The starting design is a 71-residue helical minibinder set against a GRAM domain-containing protein from the Asgard group (the sequence here may be a single domain of it).

Target: MVKKVFQKRISEIRDKFKGKNIIISLNSANFFGQDSYKSRQIRGNGVLVLTQEELYFEMWHPKKVLKIPTTTILKVEITKSFLRKSVFRKLLKVMFQNENGEEEAAAWWVSSLDKWIEELEKVKQ

Starting binder: MPLTKAQRRFLKYDISMLRILLKEVDDPDHRKAAKKYIRIAKSHLKNGASDKQVEKTMEAIFQLIKSIMEQ

Here is the predicted structure of the unmutated complex.
């Protein structure tokens, strides 16, 4: 029964990529937030999808979307700290230029971290 | 040690997620763990906790939710 609630959300999110070439995806990525959110940080679970054109993240609940065009990605790295906090596991950190032209970072806890790094390095400019 | 505003928001989110899951999860081990971590997260909110304690609680909750969803 628990699968029904979040599986429906996951399916809705994945349907947005129907017919697109997904390079790598993860239905259960843990979002650690964005630099620009400052005191309004959100952490939560969601779907992380990489295509040739974008890195896309959408939370299961509440609905929150982060779209990072691959052409705006500045750096991809592994880190054990984010937003001035140490964490116990390695995180995927992506630095990008946001819509205001400012440098920003977002971070996720993902399975298969090395694979995410590899695929992101292939598509970033 | 008092929690930051962000830590309070994160723990409240985790509690709400675990409560949603408890409405539908039947596995007694998963139910027991969910109730345990709700209690721990509430204790952090009431009594405070170190950054290390908060991160460990949030990591454990994430792993539990992932385990429930993969079953």
């Amino acid at each position: 029964m628990v699968k029904k609630v979040f599986q429906k959300r996951i399916s809705e999110i994945r349907d947005k990529f129907k017919g697109k070439n997904i390079i790598i995806s993860l239905n259960s990525a843990n979002f650690f937030g964005q630099d620009s959110y400052k005191s309004r940080q959100i952490r939560g679970n969601g779907v992380l999808v990489l295509t040739q054109e974008e890195l896309y993240f959408e939370m299961w609940h509440p609905k929150k979307v982060l779209k990072i065009p691959t052409t705006t990605i500045l750096k991809v790295e592994i880190t054990k700290s984010f937003l001035r906090k140490s964490v116990f596991r390695k995180l995927l950190k992506v630095m990008f230029q946001n819509e205001n032209g400012e440098e920003e970072a977002a971070a996720w806890w993902v399975s298969s971290l090395d694979k995410w790094i590899e695929e992101l390095e292939k598509v970033k400019q | 040690m008092p929690l930051t505003k962000a830590q309070r928001r994160f723990l409240k989110y985790d509690i709400s997620m675990l409560r949603i899951l408890l409405k539908e999860v039947d596995d007694p081990d998963h139910r027991k763990a969910a109730k345990k971590y709700i209690r721990i997260a509430k204790s952090h909110l009431k009594n405070g906790a170190s950054d290390k304690q908060v991160e460990k609680t949030m990591e454990a909750i994430f792993q539990l939710i992932k385990s429930i969803m993969e079953q």

The binder lies on the target with helices 1 and 3. Its M17, I20, L21, I65 and M69 cover a hydrophobic patch around target F6 and W60. Binder F62 rests against target N30, N45 and W109, while binder F10, E55 and M58 surround target R43. All the structures and outcomes here come from computation, so read them as plausible predictions that no measurement has confirmed. Every mutation is in the binder and is made on the best design so far.

## Mutant 1: F10Y and M58Y

Binder F10, on helix 1, lies against target Q41, I42 and R43, and M58 reaches the same arginine from helix 3. With both changed to tyrosine, the complex is predicted to hold about as well as before.

Each tyrosine keeps its predecessor's partners, which suggests there is room for these rings but little to gain from them. Neither mutation is kept.

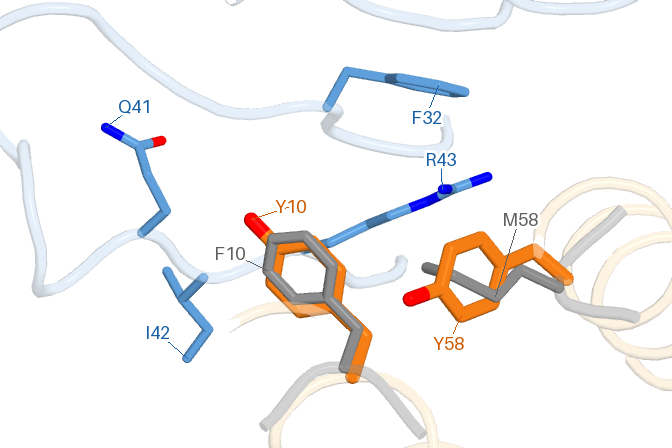
F10Y and M58Y beside target F32, Q41, I42 and R43, with old side chains in gray, new ones in orange and target residues in blue. Only one of the repeated predictions is pictured each time, with dashes for its possible hydrogen bonds; a bond that most other predictions lack is treated as absent in the text.

## Mutant 2: Y13F and I68M

Y13, on binder helix 1, touches target G44, M59 and P62 and hydrogen bonds to the backbone of target H61. I68, on helix 3, meets target V2. Upon these mutations, the complex is predicted to form less readily.

The mutant cannot be placed reliably on the target and is dropped. Phenylalanine lacks tyrosine's hydroxyl, so a lost hydrogen bond is a plausible cause, though I68M may contribute.

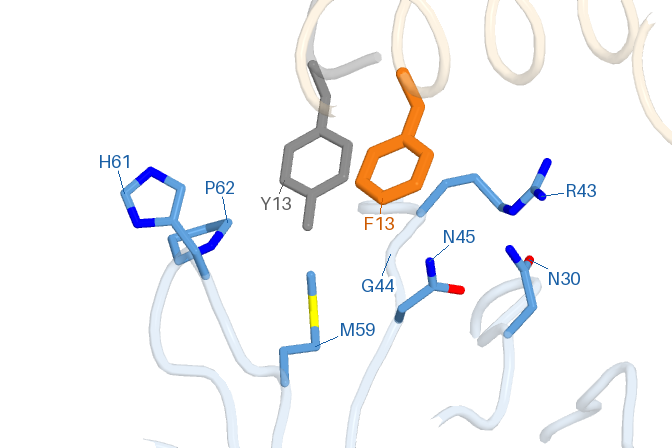
Y13F among target G44, N45, M59, H61 and P62.

## Mutant 3: Y13D and E24Y

Here the tyrosine beside target H61 becomes aspartate, and E24, which meets target V2 and V5 from the end of helix 1, becomes tyrosine. Of the starting design and this mutant, the better predicted binder is the starting design, which stays.

No trustworthy bound arrangement emerges. Aspartate is probably too short and polar to stand in for the ring, but its effect cannot be separated from that of E24Y.

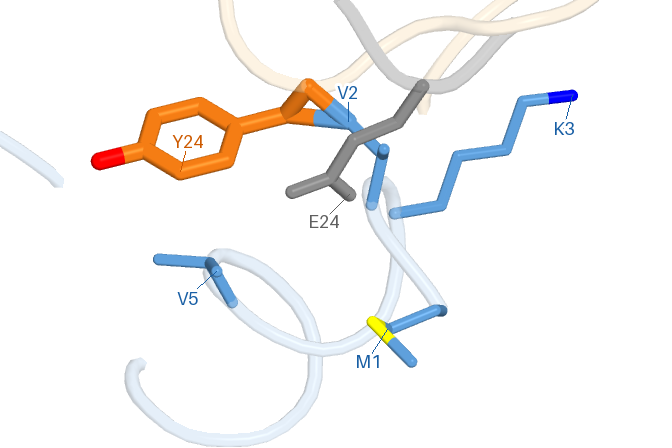
E24Y next to target M1, V2, K3 and V5.

## Mutant 4: M69W

Binder M69, near the end of helix 3, sits against target F6 and W60. With tryptophan there, the binder is predicted to underperform the best design so far.

Its position on the target is uncertain, but this is a lone mutation, so the loss belongs to it. A flexible methionine may fit between those rings where a rigid indole cannot. M69 stays.

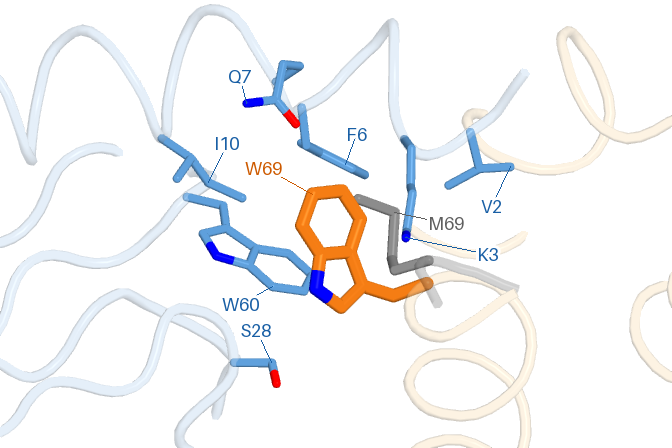
M69W with target F6, I10, S28 and W60 among its neighbors.

## Mutant 5: F10G and K52E

F10G removes the ring lying along target Q41 to R43, and K52E reverses a charge on helix 3 beside target F88. The pair is computed to be affinity-neutral.

G10 has no lasting contact, while E52 still reaches target F88. Binder Y13 adds a hydrogen bond to the backbone of target N45, and binder F62 picks up target A29. Either the ring at position 10 matters little or the other changes offset its loss. The starting design remains in place.

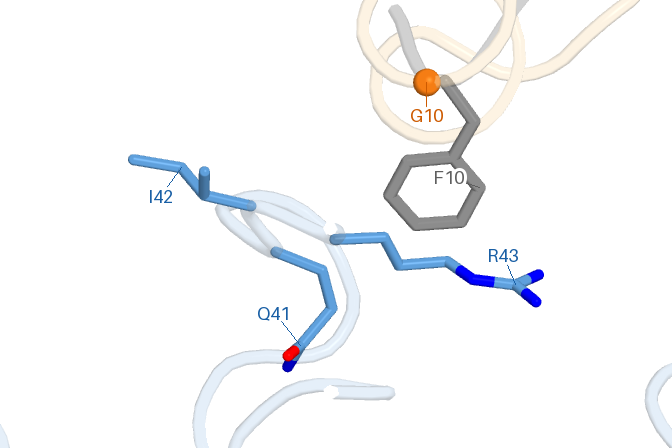
F10G opposite target Q41, I42 and R43.

## Mutant 6: I65F

I65, on binder helix 3, touches target W60. Against the best design so far, the I65F mutant wins on predicted affinity.

F65 reaches both F6 and W60 of the target, and binder M17 gains target H61. The larger, flat side chain probably fills this aromatic patch better, enough to outweigh binder R9 leaving target R40 and binder Q71 losing its backbone hydrogen bond to target K3. I65F is carried forward.

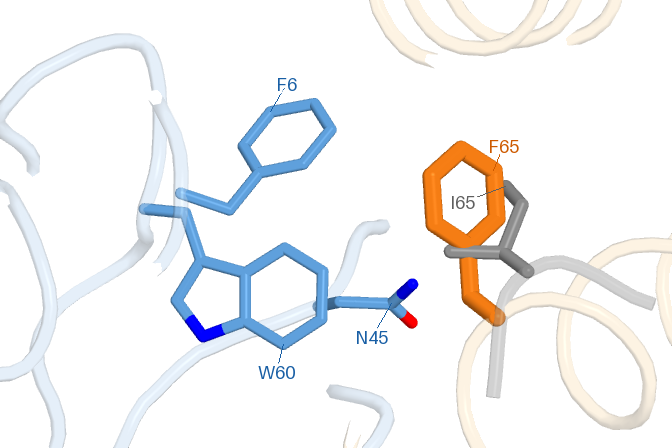
I65F beside target F6, N45 and W60.

## Mutant 7: L21V and F65M

Binder L21, on helix 1, now only grazes target F6, while F65 spans target F6 and W60. Owing to L21V and F65M, the modelled complex weakens.

M65 keeps both partners, but V21 makes no consistent contact. Binder K52 and M69 lose target F88 and K3 respectively, although binder R9 regains target R40. Thinner coverage of the aromatic patch is a likely cause, and either mutation could be responsible. Both are discarded.

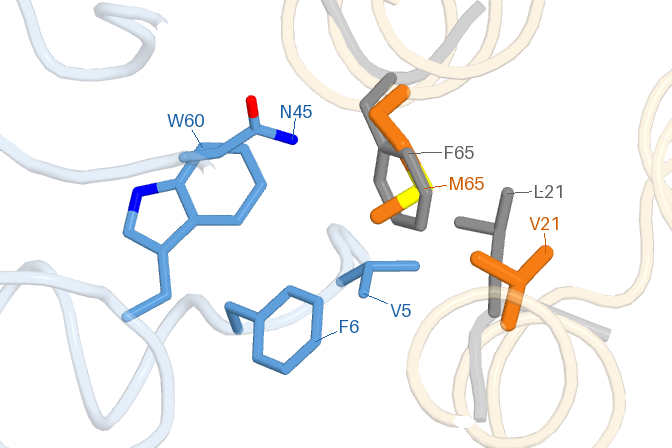
F65M and L21V around target V5, F6, N45 and W60.

## Mutant 8: M17F and F62E

M17, on binder helix 1, contacts target F6 and H61, and F62, on helix 3, lies against target N30, N45 and W109. Upon mutating both, the complex is expected to form far less readily.

The model finds no dependable way to seat this mutant. Putting a carboxylate where a ring sat in the middle of the interface is probably costly, since it must shed water, and F17 might also crowd its site. Neither is kept.

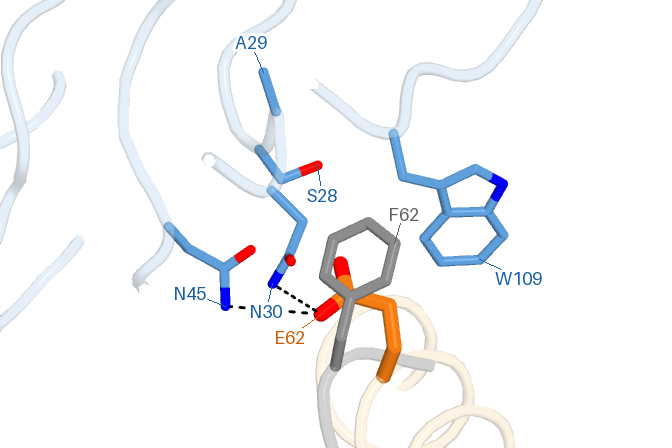
F62E facing target S28, A29, N30, N45 and W109.

## Mutant 9: R9H and K56R

Binder R9, on helix 1, hydrogen bonds to the backbone of target S39 and Q41, and K56, on helix 3, leans on target F88. Between this mutant and the I65F design, the stronger predicted binder is the I65F design, which stays.

H9 merely brushes target Q41, and R56 finds no stable partner. Histidine is probably too short to make arginine's hydrogen bonds, though losing the contact at position 56 may matter too. New contacts from binder E59 to target R89 and binder F62 to target S28 apparently do not compensate.

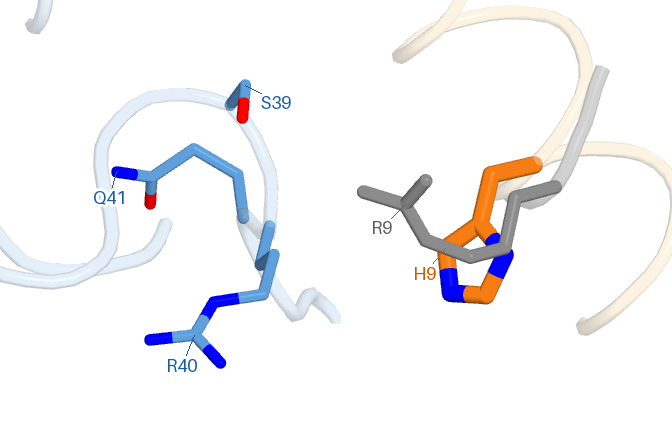
R9H near target S39, R40 and Q41.

## Mutant 10: L21S and E55A

Binder L21 sits at the edge of target F6. E55, on helix 3, touches target F32 and forms a salt bridge with target R43. With both side chains shortened, the binder is predicted to fall far short of the best design so far.

The bound geometry is too uncertain to read. Alanine cannot pair with an arginine, and serine removes hydrophobic surface from helix 1, so both could hurt. The mutant is set aside.

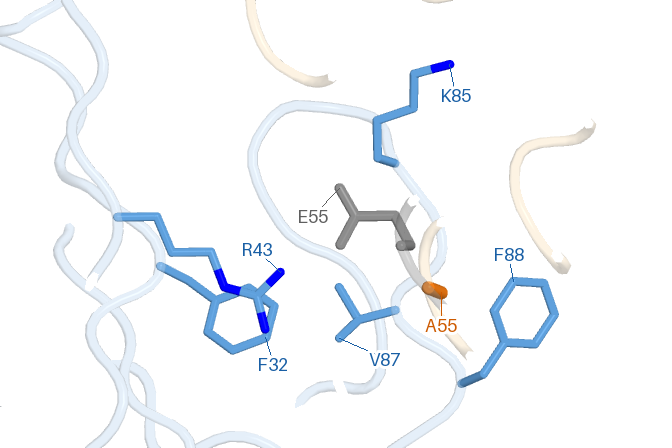
E55A with target F32, R43, K85, V87 and F88.

## Mutant 11: F10W and K66H

Binder F10 lies along target Q41 to R43, while K66, on helix 3, makes only glancing contact with target S28 and S111. This pair comes out as affinity-enhancing in the prediction.

W10 stays against target R43 and hydrogen bonds to the backbone of target Q41, which an indole NH can do and a phenyl ring cannot. H66 rests on target S28 and hydrogen bonds to target S111. Binder E70 also engages target L26 and N27, while binder R9 loses its bond to target S39. The added polar contacts plausibly explain the gain, though neither mutation can claim it alone. Both are carried forward.

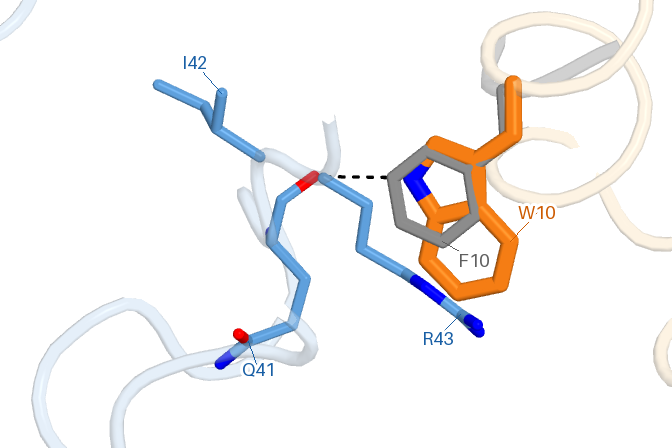
F10W alongside target Q41, I42 and R43.

## Mutant 12: L3V and A41L

L3 is in the binder's opening loop and A41 is on helix 2, and neither has a regular partner on the target. Against the best design so far, this mutant wins on predicted affinity by a wide margin.

The new residues stay off the target too. Elsewhere, binder E55 gains target V87, and binder F62 gains target R89 and V110. Direct contacts do not explain the result, although altered packing within the binder might adjust how helix 3 sits. Both mutations are kept.

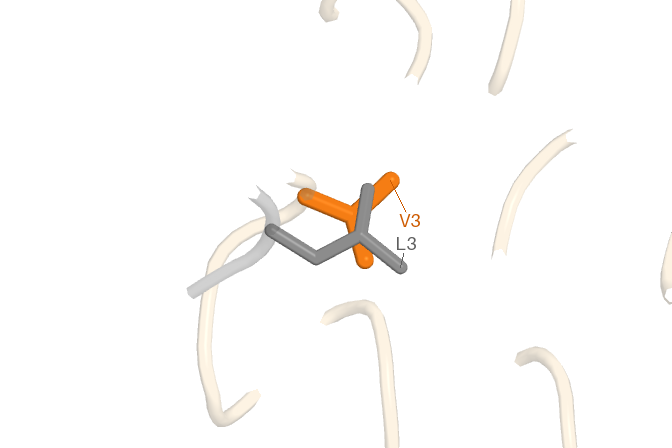
L3V, with no target residue near enough to be drawn.

## Mutant 13: E55K and M58F

Binder E55 pairs with target R43 and touches target F32 and V87, and binder M58 lies against target R43 and W109. Owing to E55K and M58F, the predicted complex weakens greatly.

The salt bridge is gone, K55 lies against target F88 instead, and F58 only skims target F88 and W109. Binder R9 and W10 lose their hydrogen bonds to target Q41, while binder M17 and M69 find new partners, suggesting a shifted binder. Repulsion between the lysine and target R43 is a likely cause, with the bulk of F58 another candidate. Neither goes forward.

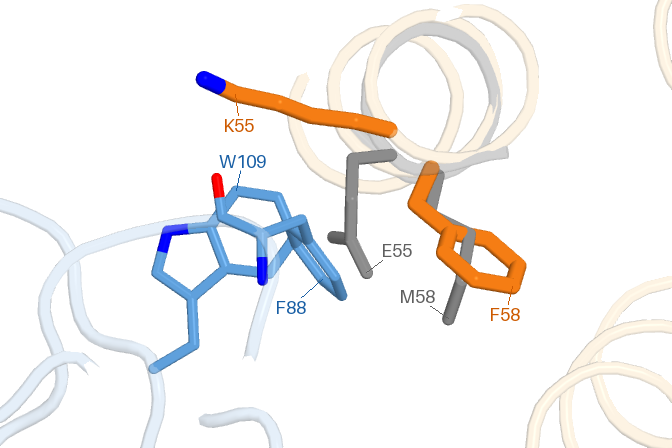
E55K and M58F near target F88 and W109, with the old binder laid onto the new pose.

## Mutant 14: W10F and E70N

Binder W10 hydrogen bonds to target Q41 and touches target R43 and K85. E70, at the end of helix 3, lies along target L26 to S28 and bonds to the backbone of N27 and S28. Upon these mutations, the modelled complex forms much less readily.

F10 returns to its original contacts without the hydrogen bond, and N70 hardly reaches target S28. The contacts gained in mutant 12 also disappear. Since position 10 tolerated even glycine in an earlier pairing, E70N may account for much of the loss, but it is not tested alone. W10 and E70 stay.

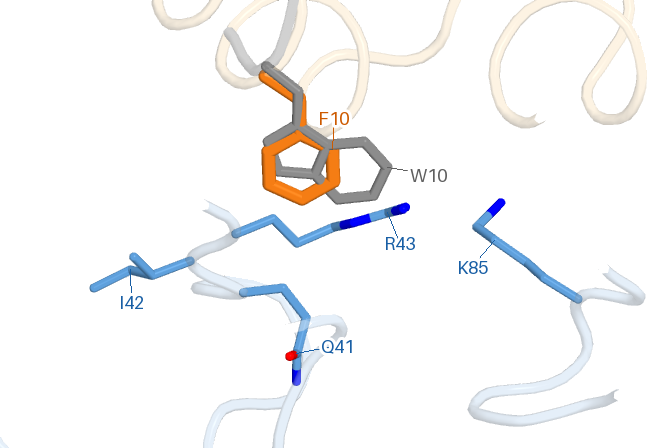
W10F beside target Q41, I42, R43 and K85.

## Mutant 15: E55V and K56E

These neighbors on binder helix 3 have different jobs: E55 holds the salt bridge to target R43, and K56 touches target F88. With both replaced, the binder is predicted to underperform the best design so far by a long way.

V55 contacts target V87 and F88, and E56 just brushes target R89. New salt bridges join binder D14 to target R43 and binder E59 to target R89, yet binder R9 and W10 again lose their bonds to target Q41. Every mutant lacking E55 fares much worse, which points to that glutamate even though each carries a second mutation. This one is dropped too.

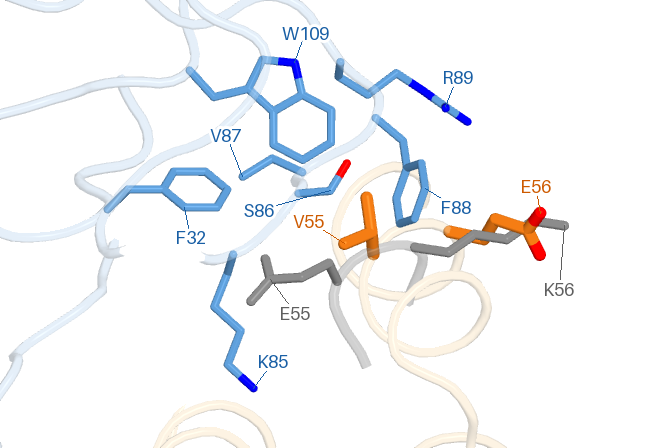
E55V and K56E facing target F32, V87, F88, R89 and W109.

## Mutant 16: I20E and L21K

On binder helix 1, I20 covers target V5 and F6, and L21 also meets target F6. Of this mutant and the best design so far, the latter is by far the better predicted binder.

The mutant has no convincing placement on the target and is not kept. Charged side chains probably suit this nonpolar patch poorly, although the two effects cannot be told apart.

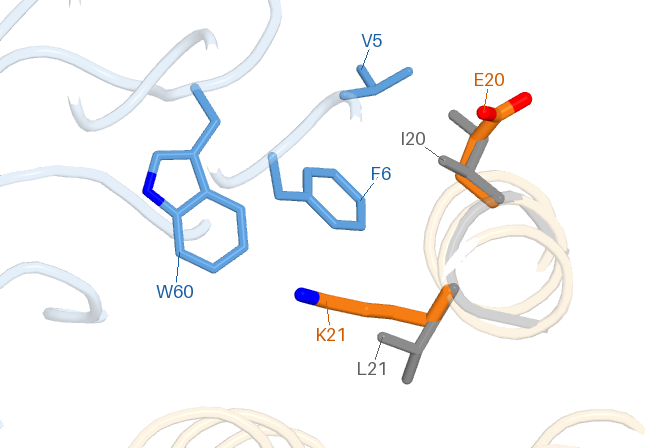
L21K and I20E near target V5, F6 and W60, with the mutant laid onto the earlier design's pose.

## What the predictions favor

The best design overall is mutant 12, which carries L3V, F10W, A41L, I65F and K66H. It is predicted to bind far better than the start, with a confidently modelled interface.

Final binder: MPVTKAQRRWLKYDISMLRILLKEVDDPDHRKAAKKYIRILKSHLKNGASDKQVEKTMEAIFQLFHSIMEQ

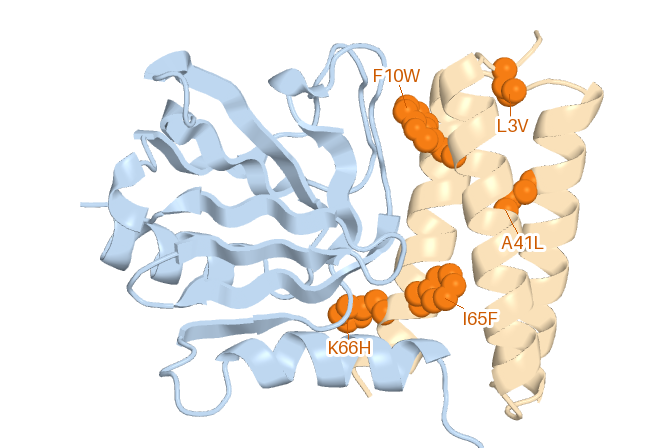
The whole final complex, with the target in pale blue, the binder in pale orange and the side chains that differ from the start as orange spheres.

The predictions favor hydrophobic cover over target F6 and W60, supplied by binder M17, I20, L21, F65 and M69. The cleanest evidence is for phenylalanine over isoleucine at 65, and for methionine over tryptophan at 69. Nearby, the best design keeps an aromatic ring at binder position 62, against target N30 and W109.

Around target R43, the predictions favor glutamate at binder position 55 for the salt bridge, flanked by binder M58 and W10. They also favor side chains able to hydrogen bond to the target's backbone: binder R9 and W10 to target Q41, binder Y13 to target H61, and binder E70 to target N27 and S28. Binder H66 adds a bond to target S111. Away from the interface, binder V3 and L41 help as a pair, for reasons the contacts leave open.

The changes to avoid, mostly inferred from paired mutations, are replacing binder E55, putting charge at positions 20, 21 or 62, shrinking L21, and trimming away the hydrogen-bonding reach of positions 9, 13 or 70.